The target is an ArnR1-like winged helix-turn-helix domain-containing protein from Thermoproteota, possibly just one domain of it: MTRRKYRSQAGIILDILEALEREGPLPATRLMYHANLPYNRLKETLARMLEEGLVEETGEKRYAITQRGREALRVLRESRRILESLGYRL

The starting design is an 87-residue minibinder: PSLEELERELSIIFAQFLLIAEEEEEEEEEEEAEDKENHFNQFFNRVKRLAEEFIKRNTSSSQKKAAKQLKSYLNVLLILLKIILKS

Backbone model:
């Protein structure tokens, strides 16, 4: 039985983007729940996603997926598919 | 190569990079960092070469749209790499 001690950064980004795509704009506390991460880990990743334009603030401390974020989501879903076909989980 | 084939090749290379990036062991950081840097350099060089070939071949307006799509895809890949490598 092998259990990974930590989550891949790509998997974290994918989970955040999928939650925003599915639910629309969300506050960080709800993203923390969807990504199953401590707040500090989520906040760090989210800040980088903001900086690079994958998400945007929509006021009231909510985050929304951008068009660039949707493009990144498509890429990460394809990567997950490829890795799963090779026996790995993203 | 067609735009679709190029995107597929890039997706496979990116997926291979993600496998390497999953390794976060600190004790062999120098060796691991060198592996990630080498893989990134190989990816960057392949992307650069393919983009140069694409530009050389394409003079039509329809291929201008394809060039924009390729640039957008490459930008997304580089953004993801930047976020992943910075962690």
């Amino acid at each position: 039985m092998t259990r990974r001690k930590y989550r891949s950064q790509a998997g974290i980004i994918l989970d955040i983007l999928e939650a925003l795509e599915r639910e629309g704009p969300l506050p960080a506390t709800r993203l923390m729940y969807h990504a199953n991460l401590p707040y500090n880990r989520l906040k760090e990743t989210l800040a980088r996603m903001l900086e690079e334009g994958l998400v945007e603030e929509t006021g009231e401390k909510r985050y929304a997926i951008t068009q660039r974020g949707r493009e990144a989501l498509r890429v990460l879903r394809e990567s997950r598919r490829i890795l799963e076909s090779l026996g790995y989980r993203l | 190569p067609s735009l679709e084939e190029l995107e597929r090749e890039l997706s496979i290379i990116f997926a291979q990079f993600l496998l390497i990036a999953e390794e976060e062991e600190e004790e062999e950081e120098e060796e691991e960092a060198e592996d990630k840097e080498n893989h990134f350099n190989q990816f960057f060089n392949r992307v650069k070469r393919l983009a140069e070939e694409f530009i050389k071949r394409n003079t039509s307006s329809s291929q201008k749209k394809a060039a924009k799509q390729l640039k957008s895809y490459l930008n997304v890949l580089l953004i993801l790499l930047k976020i992943i490598l910075k962690s």

The site is mostly helical, with a hydrophobic surface formed by target Ala10, Ile13, Met49, Leu54, Ala72, Val75, Leu76, Ile82 and Leu83, bordered by charged residues such as Arg48, Glu52 and Glu71. The binder covers it with helices 1 and 3. All structures and binding effects described here are computed, not measured. Each candidate is compared with its parent, the best design up to that point.

The first candidate combines Leu80→Trp, Ile83→Phe and Ile84→Val, and scores far below the starting design. In that parent, these helix 3 residues cover the middle of the site: Leu80 lies on target Ala72, Val75 and Leu76, Ile83 sits among target Ile13, Arg48, Met49, Glu52 and Leu54, and Ile84 meets target Gln9 and Ala10. The candidate has no reliable placement. The aromatic rings may be too large, though no mutation is tested alone.

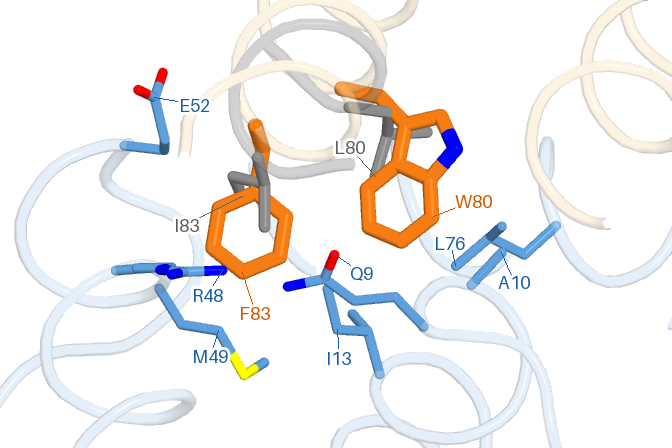
Ile83→Phe and Leu80→Trp near target Ile13, Met49 and Leu76, with old side chains gray, new ones orange and target residues blue. Each close-up shows one of several predicted models, with close polar atoms joined by dashes; a bond that most other predictions lack is treated as absent in the text.

With Ile12→Leu, Ile83→Arg and Ile84→Tyr, predicted binding is greatly reduced. Ile12 only grazes target Ile82, so suspicion falls on helix 3, where Arg83 would bring charge against target Ile13 and Met49, and Tyr84 would add bulk. No dependable complex emerges to check this.

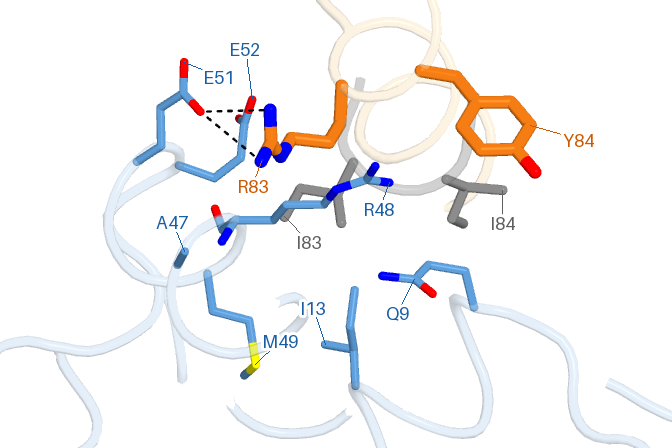
Ile83→Arg and Ile84→Tyr near target Gln9, Ile13, Arg48 and Glu52.

Leu77→Met is computed to be favorable. On helix 3, Leu77 hardly reaches target Val75, whereas Met77 packs against it. The longer, flexible side chain probably closes a gap while keeping the contact nonpolar. Met77 is carried forward.

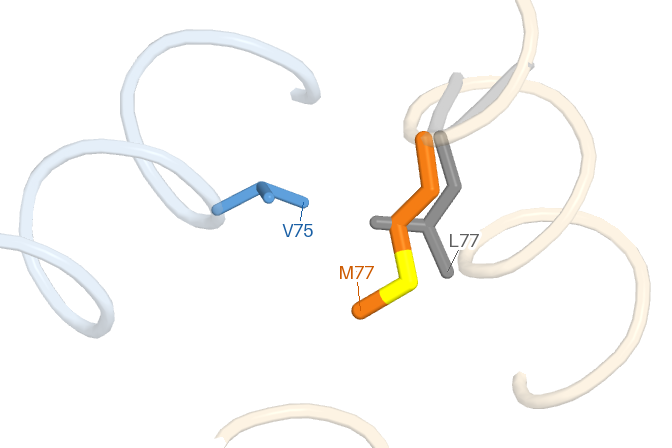
Leu77→Met beside target Val75.

Phe14→His scores far below the new parent. This helix 1 position leaves target Val75 for target Glu78, Ser79 and Ile82. Binder Ala15 loses target Ser79, Ile82 and Leu83, while binder Leu18 picks up Ser79 and Leu83. The new contacts apparently do not repay the lost hydrophobic packing.

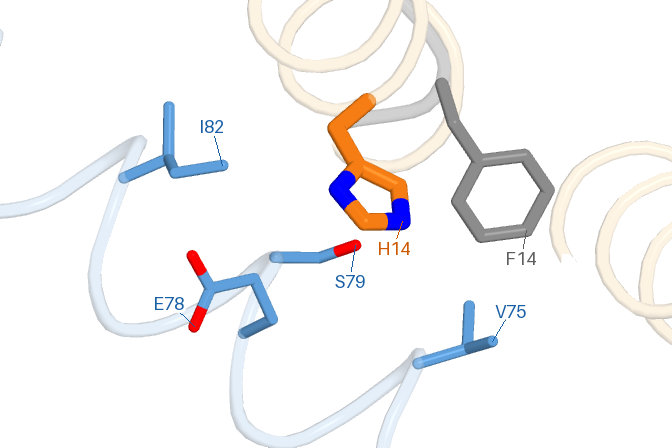
Phe14→His among target Val75, Glu78, Ser79 and Ile82.

Leu18→Tyr is strongly unfavorable in the calculation. Leu18 rests on target Ala10, and with tyrosine the binder cannot be placed with confidence. A rigid ring with a polar tip probably does not fit there.

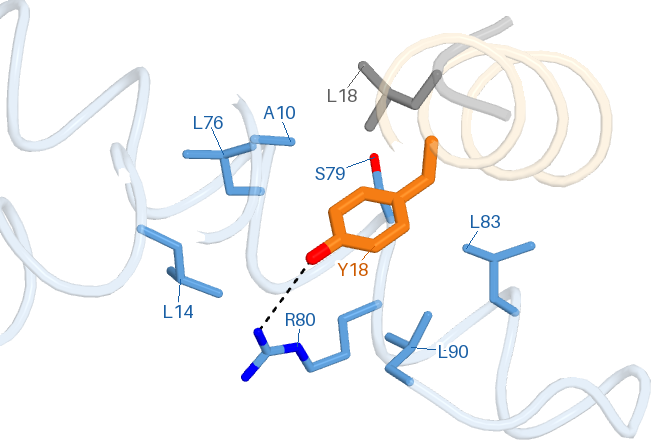
Leu18→Tyr near target Ala10, Leu76, Ser79 and Leu83.

Leu19→Ile leaves predicted binding essentially unchanged, and the parent stays. Both isomers pack on target Leu83 and Tyr88, suggesting that this helix 1 position is insensitive to where the side chain branches.

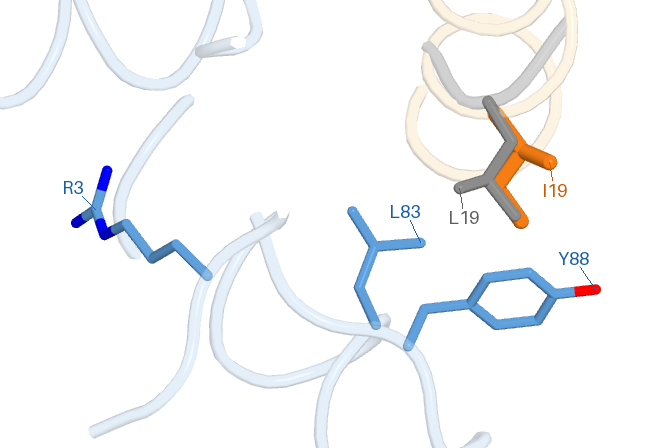
Leu19→Ile beside target Leu83 and Tyr88.

The combination of Ser11→Gly, Phe14→His and Leu19→Gln is far inferior by the score. His14 gives up target Val75 and hydrogen bonds to target Ser79, and binder Leu18 again takes over Ala15's contacts. Gly11 loses serine's light touch on target Glu78 and Ile82, and Gln19 loses the packing on target Leu83 and Tyr88. The hydrogen bond seems poor compensation, and glycine may also weaken the helix.

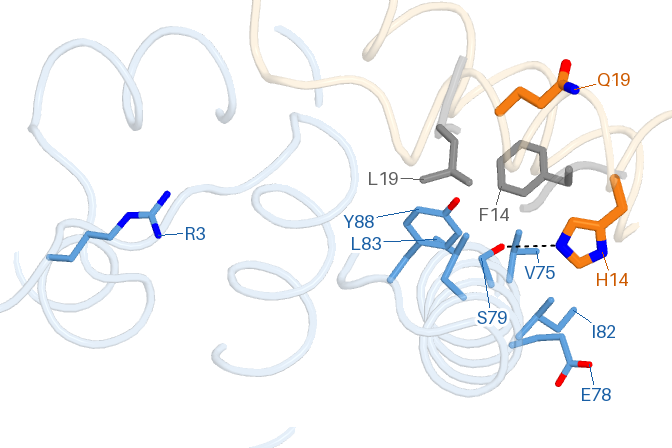
Phe14→His and Leu19→Gln near target Val75, Ser79, Leu83 and Tyr88.

Together, Leu80→Tyr, Lys82→Met and Ile84→Phe greatly reduce predicted binding, and no trustworthy pose results. Methionine cannot keep Lys82's salt bridge with target Glu52, and aromatic rings again replace aliphatic side chains in the middle of the interface. Either lost charge pairing or crowding could be responsible.

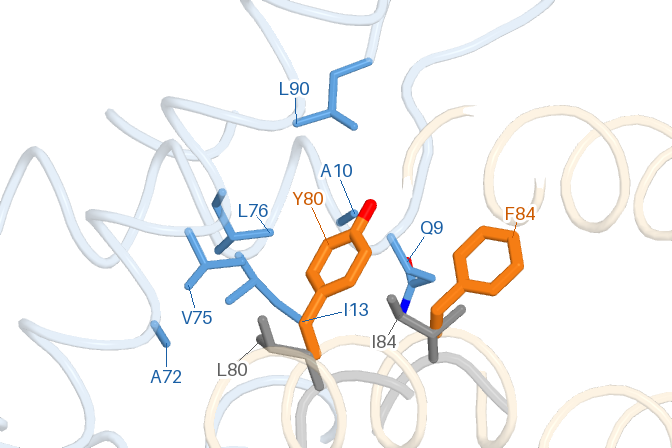
Leu80→Tyr and Ile84→Phe near target Ala10, Ile13, Val75 and Leu76.

Glu22→Trp with Lys86→Glu scores below the parent. Trp22 keeps the packing on target Ser8 and reaches target Arg89, but loses glutamate's hydrogen bond to the backbone of target Gln9. Glu86 forms a salt bridge with target Arg48, which lysine only brushed, and binder Ser87 gains a hydrogen bond to target Gln9. These mostly attractive changes do not readily explain the decline.

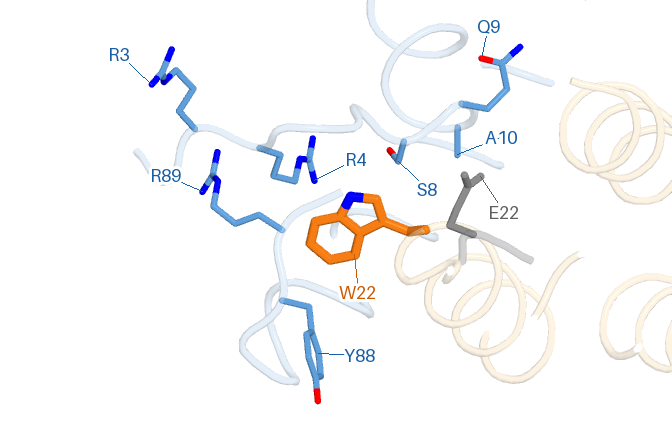
Glu22→Trp near target Ser8, Gln9 and Arg89.

A candidate with Phe14→Tyr, Glu26→Ser and Ser87→Gln is computed to be highly unfavorable. Tyr14 leaves target Val75, hydrogen bonds to the side chain and backbone of target Ser79, and packs on target Ile82. The binder shifts: Ala15 loses its contacts, Leu18 moves onto target Ser79 and Leu83, and Glu25 pairs with target Arg41. Neither Ser26 nor Gln87 holds a lasting contact. As with histidine earlier, leaving target Val75 may be costly.

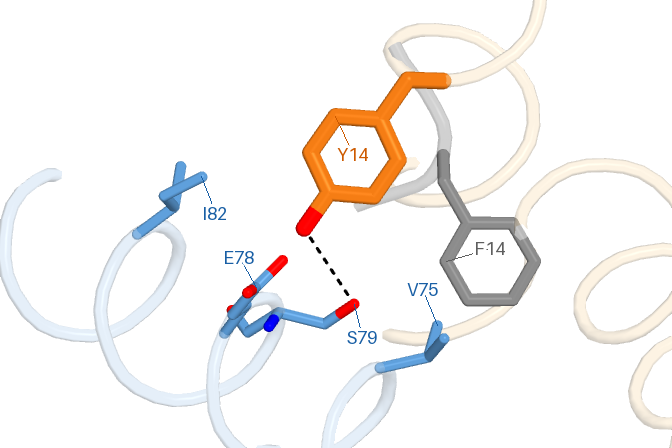
Phe14→Tyr among target Val75, Glu78, Ser79 and Ile82.

Predicted binding is improved by Glu22→Met with Val76→Ala. Met22 stays on target Ser8 and trades the hydrogen bond to target Gln9 for packing on target Leu90. Ala76 keeps target Glu71 and Ala72 but lets go of target Val75, and binder Ser72 loses its hydrogen bond to target Glu71. Methionine may suit the nonpolar leucine, and alanine may let helix 3 sit closer, but their effects cannot be separated. Both enter the parent.

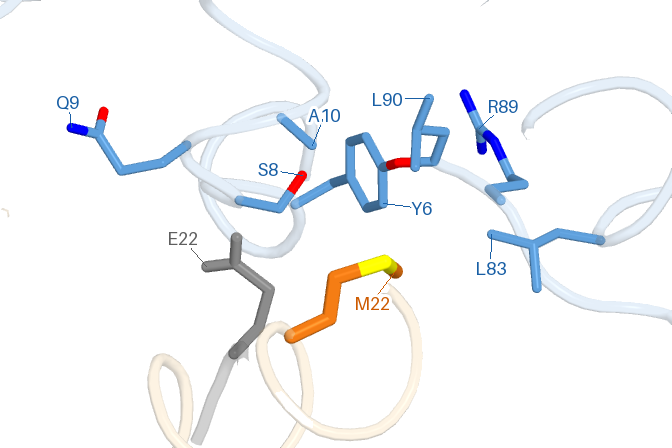
Glu22→Met near target Ser8, Gln9 and Leu90.

Phe14→His, Ala21→Val and Glu23→Met together score above that parent. His14 packs on target Glu78 and hydrogen bonds to target Ser79, and this time binder Phe17 takes over target Val75. Binder Leu18 replaces Ala15 on target Ser79 and Ile82, while binder Glu7 loses a salt bridge with target Arg74. Val21 lightly touches target Ala10 and Leu90, and Met23 has no persistent contact. Phe17's new role may explain why histidine is now accommodated, but the parent and the accompanying mutations both differ from before. All three are kept.

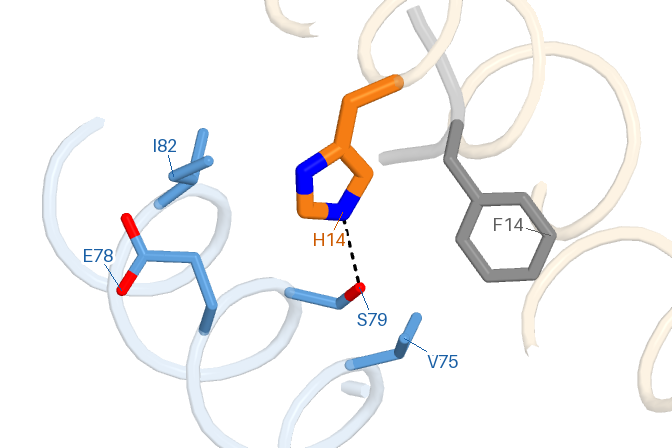
Phe14→His near target Val75, Glu78 and Ser79.

With Phe17→Lys, the design falls far below the parent by the score. A charged side chain replaces the ring on target Val75, and no convincing complex is predicted. This supports the inference that helix 1 needs a hydrophobic contact there.

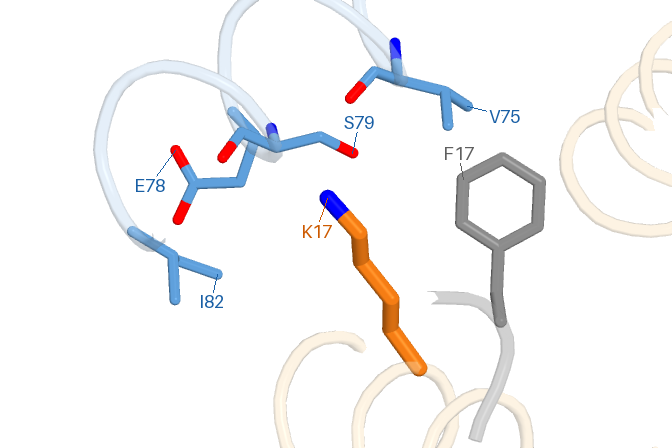
Phe17→Lys, with the variant overlaid on the parent's pose, near target Val75 and Ile82.

For Ser72→Ala with Lys86→Ala, predicted binding is about the same, so neither is adopted. Ser72's hydrogen bond to target Glu71, present again in this parent, becomes simple packing. Ala86 rests on target Arg48, and binder Ala76 gains target Ala72. The hydrogen bond appears dispensable, unless the added packing offsets its loss.

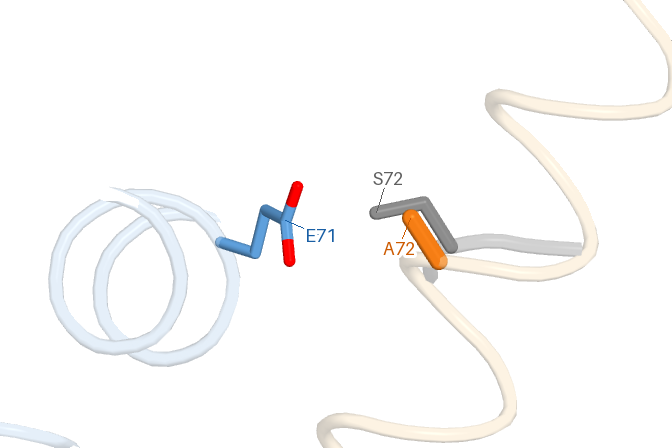
Ser72→Ala beside target Glu71.

Glu25→Asp with Leu80→Asp is far inferior by the score and yields no credible pose. Glu25 lies on target Ser8, while Leu80 is surrounded by target Ile13, Ala72, Val75 and Leu76. Burying a carboxylate among those nonpolar residues is the likelier cause.

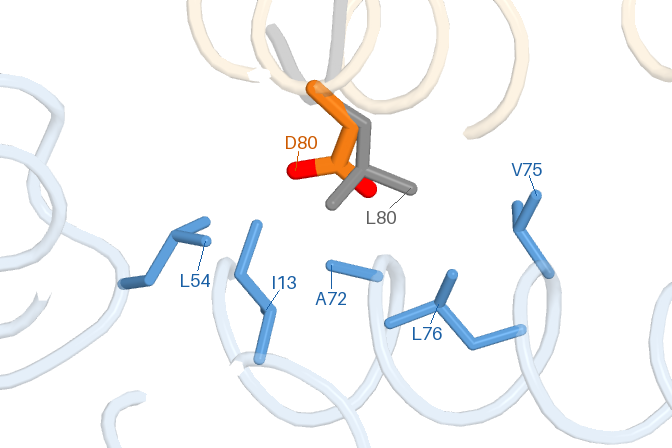
Leu80→Asp, with the variant overlaid on the parent's pose, among target Ile13, Ala72, Val75 and Leu76.

Tyr73→Ile with Ala76→Leu sharply reduces predicted binding. Tyr73 packs on target Arg74 and Val75, but isoleucine only skims Val75. Leu76 adds target Ala72 to its contact with Glu71, and binder Lys86 gains a backbone hydrogen bond to target Arg48. However, binder Phe17 and Met77 lose target Val75, and binder Ile79 loses target Leu54. The larger residue at 76 may prop the helices apart, compounding the loss of the ring.

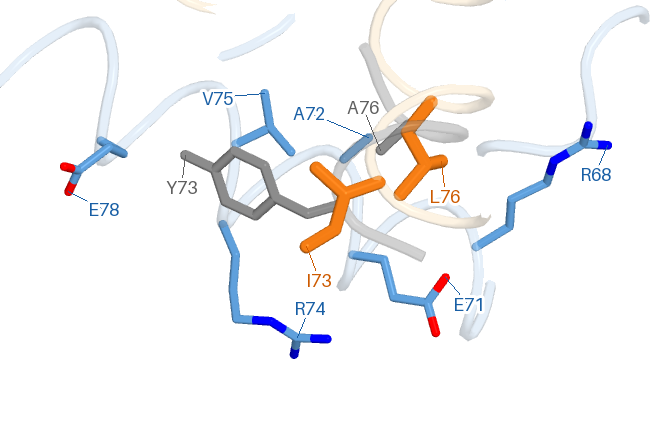
Ala76→Leu and Tyr73→Ile near target Glu71, Ala72, Arg74 and Val75.

Val21→Leu with Tyr73→Pro scores below the parent. Leu21 reaches target Leu83, and binder Glu24 gains target Ser8 and Gln9. Pro73, though, loses target Arg74 and retains only a faint contact with target Val75, which binder Met77 also leaves. Removing the tyrosine again coincides with thinner packing there, and proline may distort helix 3.

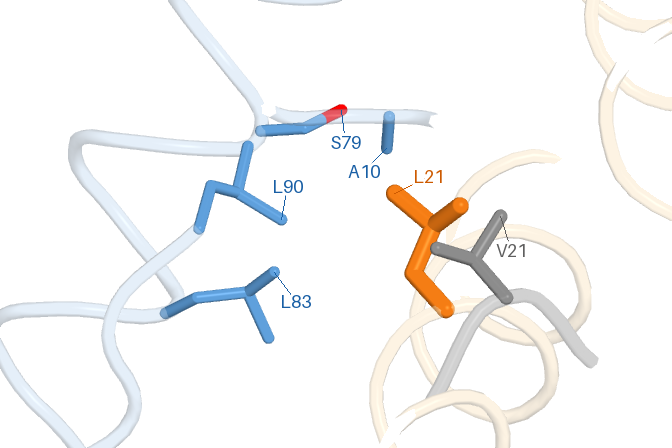
Val21→Leu near target Ala10, Leu83 and Leu90.

The best design overall carries Phe14→His, Ala21→Val, Glu22→Met, Glu23→Met, Val76→Ala and Leu77→Met. It scores far above the start and has a confidently predicted interface: PSLEELERELSIIHAQFLLIVMMEEEEEEEEEAEDKENHFNQFFNRVKRLAEEFIKRNTSSSQKKAAKQLKSYLNAMLILLKIILKS

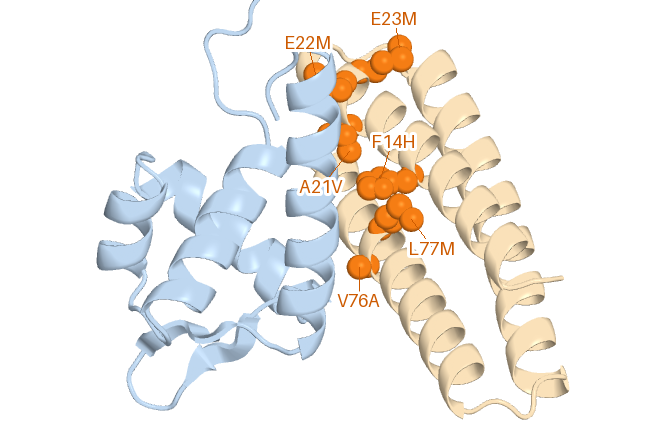
The final complex, with the target pale blue, the binder pale orange and side chains that differ from the start as orange spheres.

The predictions favor an aliphatic core on binder helix 3: Ile79 on target Leu54, Leu80 on target Ile13, Ala72, Val75 and Leu76, Ile83 on target Ile13 and Met49, and Ile84 on target Ala10. Every candidate with an aromatic or charged residue at 80, 83 or 84 scores far lower, although each carries other mutations too.

They also favor surrounding target Val75 with large side chains, here Phe17, Tyr73 and Met77, with alanine alongside at 76. On helix 1, Leu18 and Met22 supply nonpolar packing on target Leu83, while His14 against target Ser79 is favored only in the setting where Phe17 covers Val75. Binder positions 19, 72 and 86 tolerate the isoleucine or alanine substitutions tried. The calculations argue against lysine at 17, tyrosine at 18, and trading hydrophobic coverage for hydrogen bonds or salt bridges at the rim.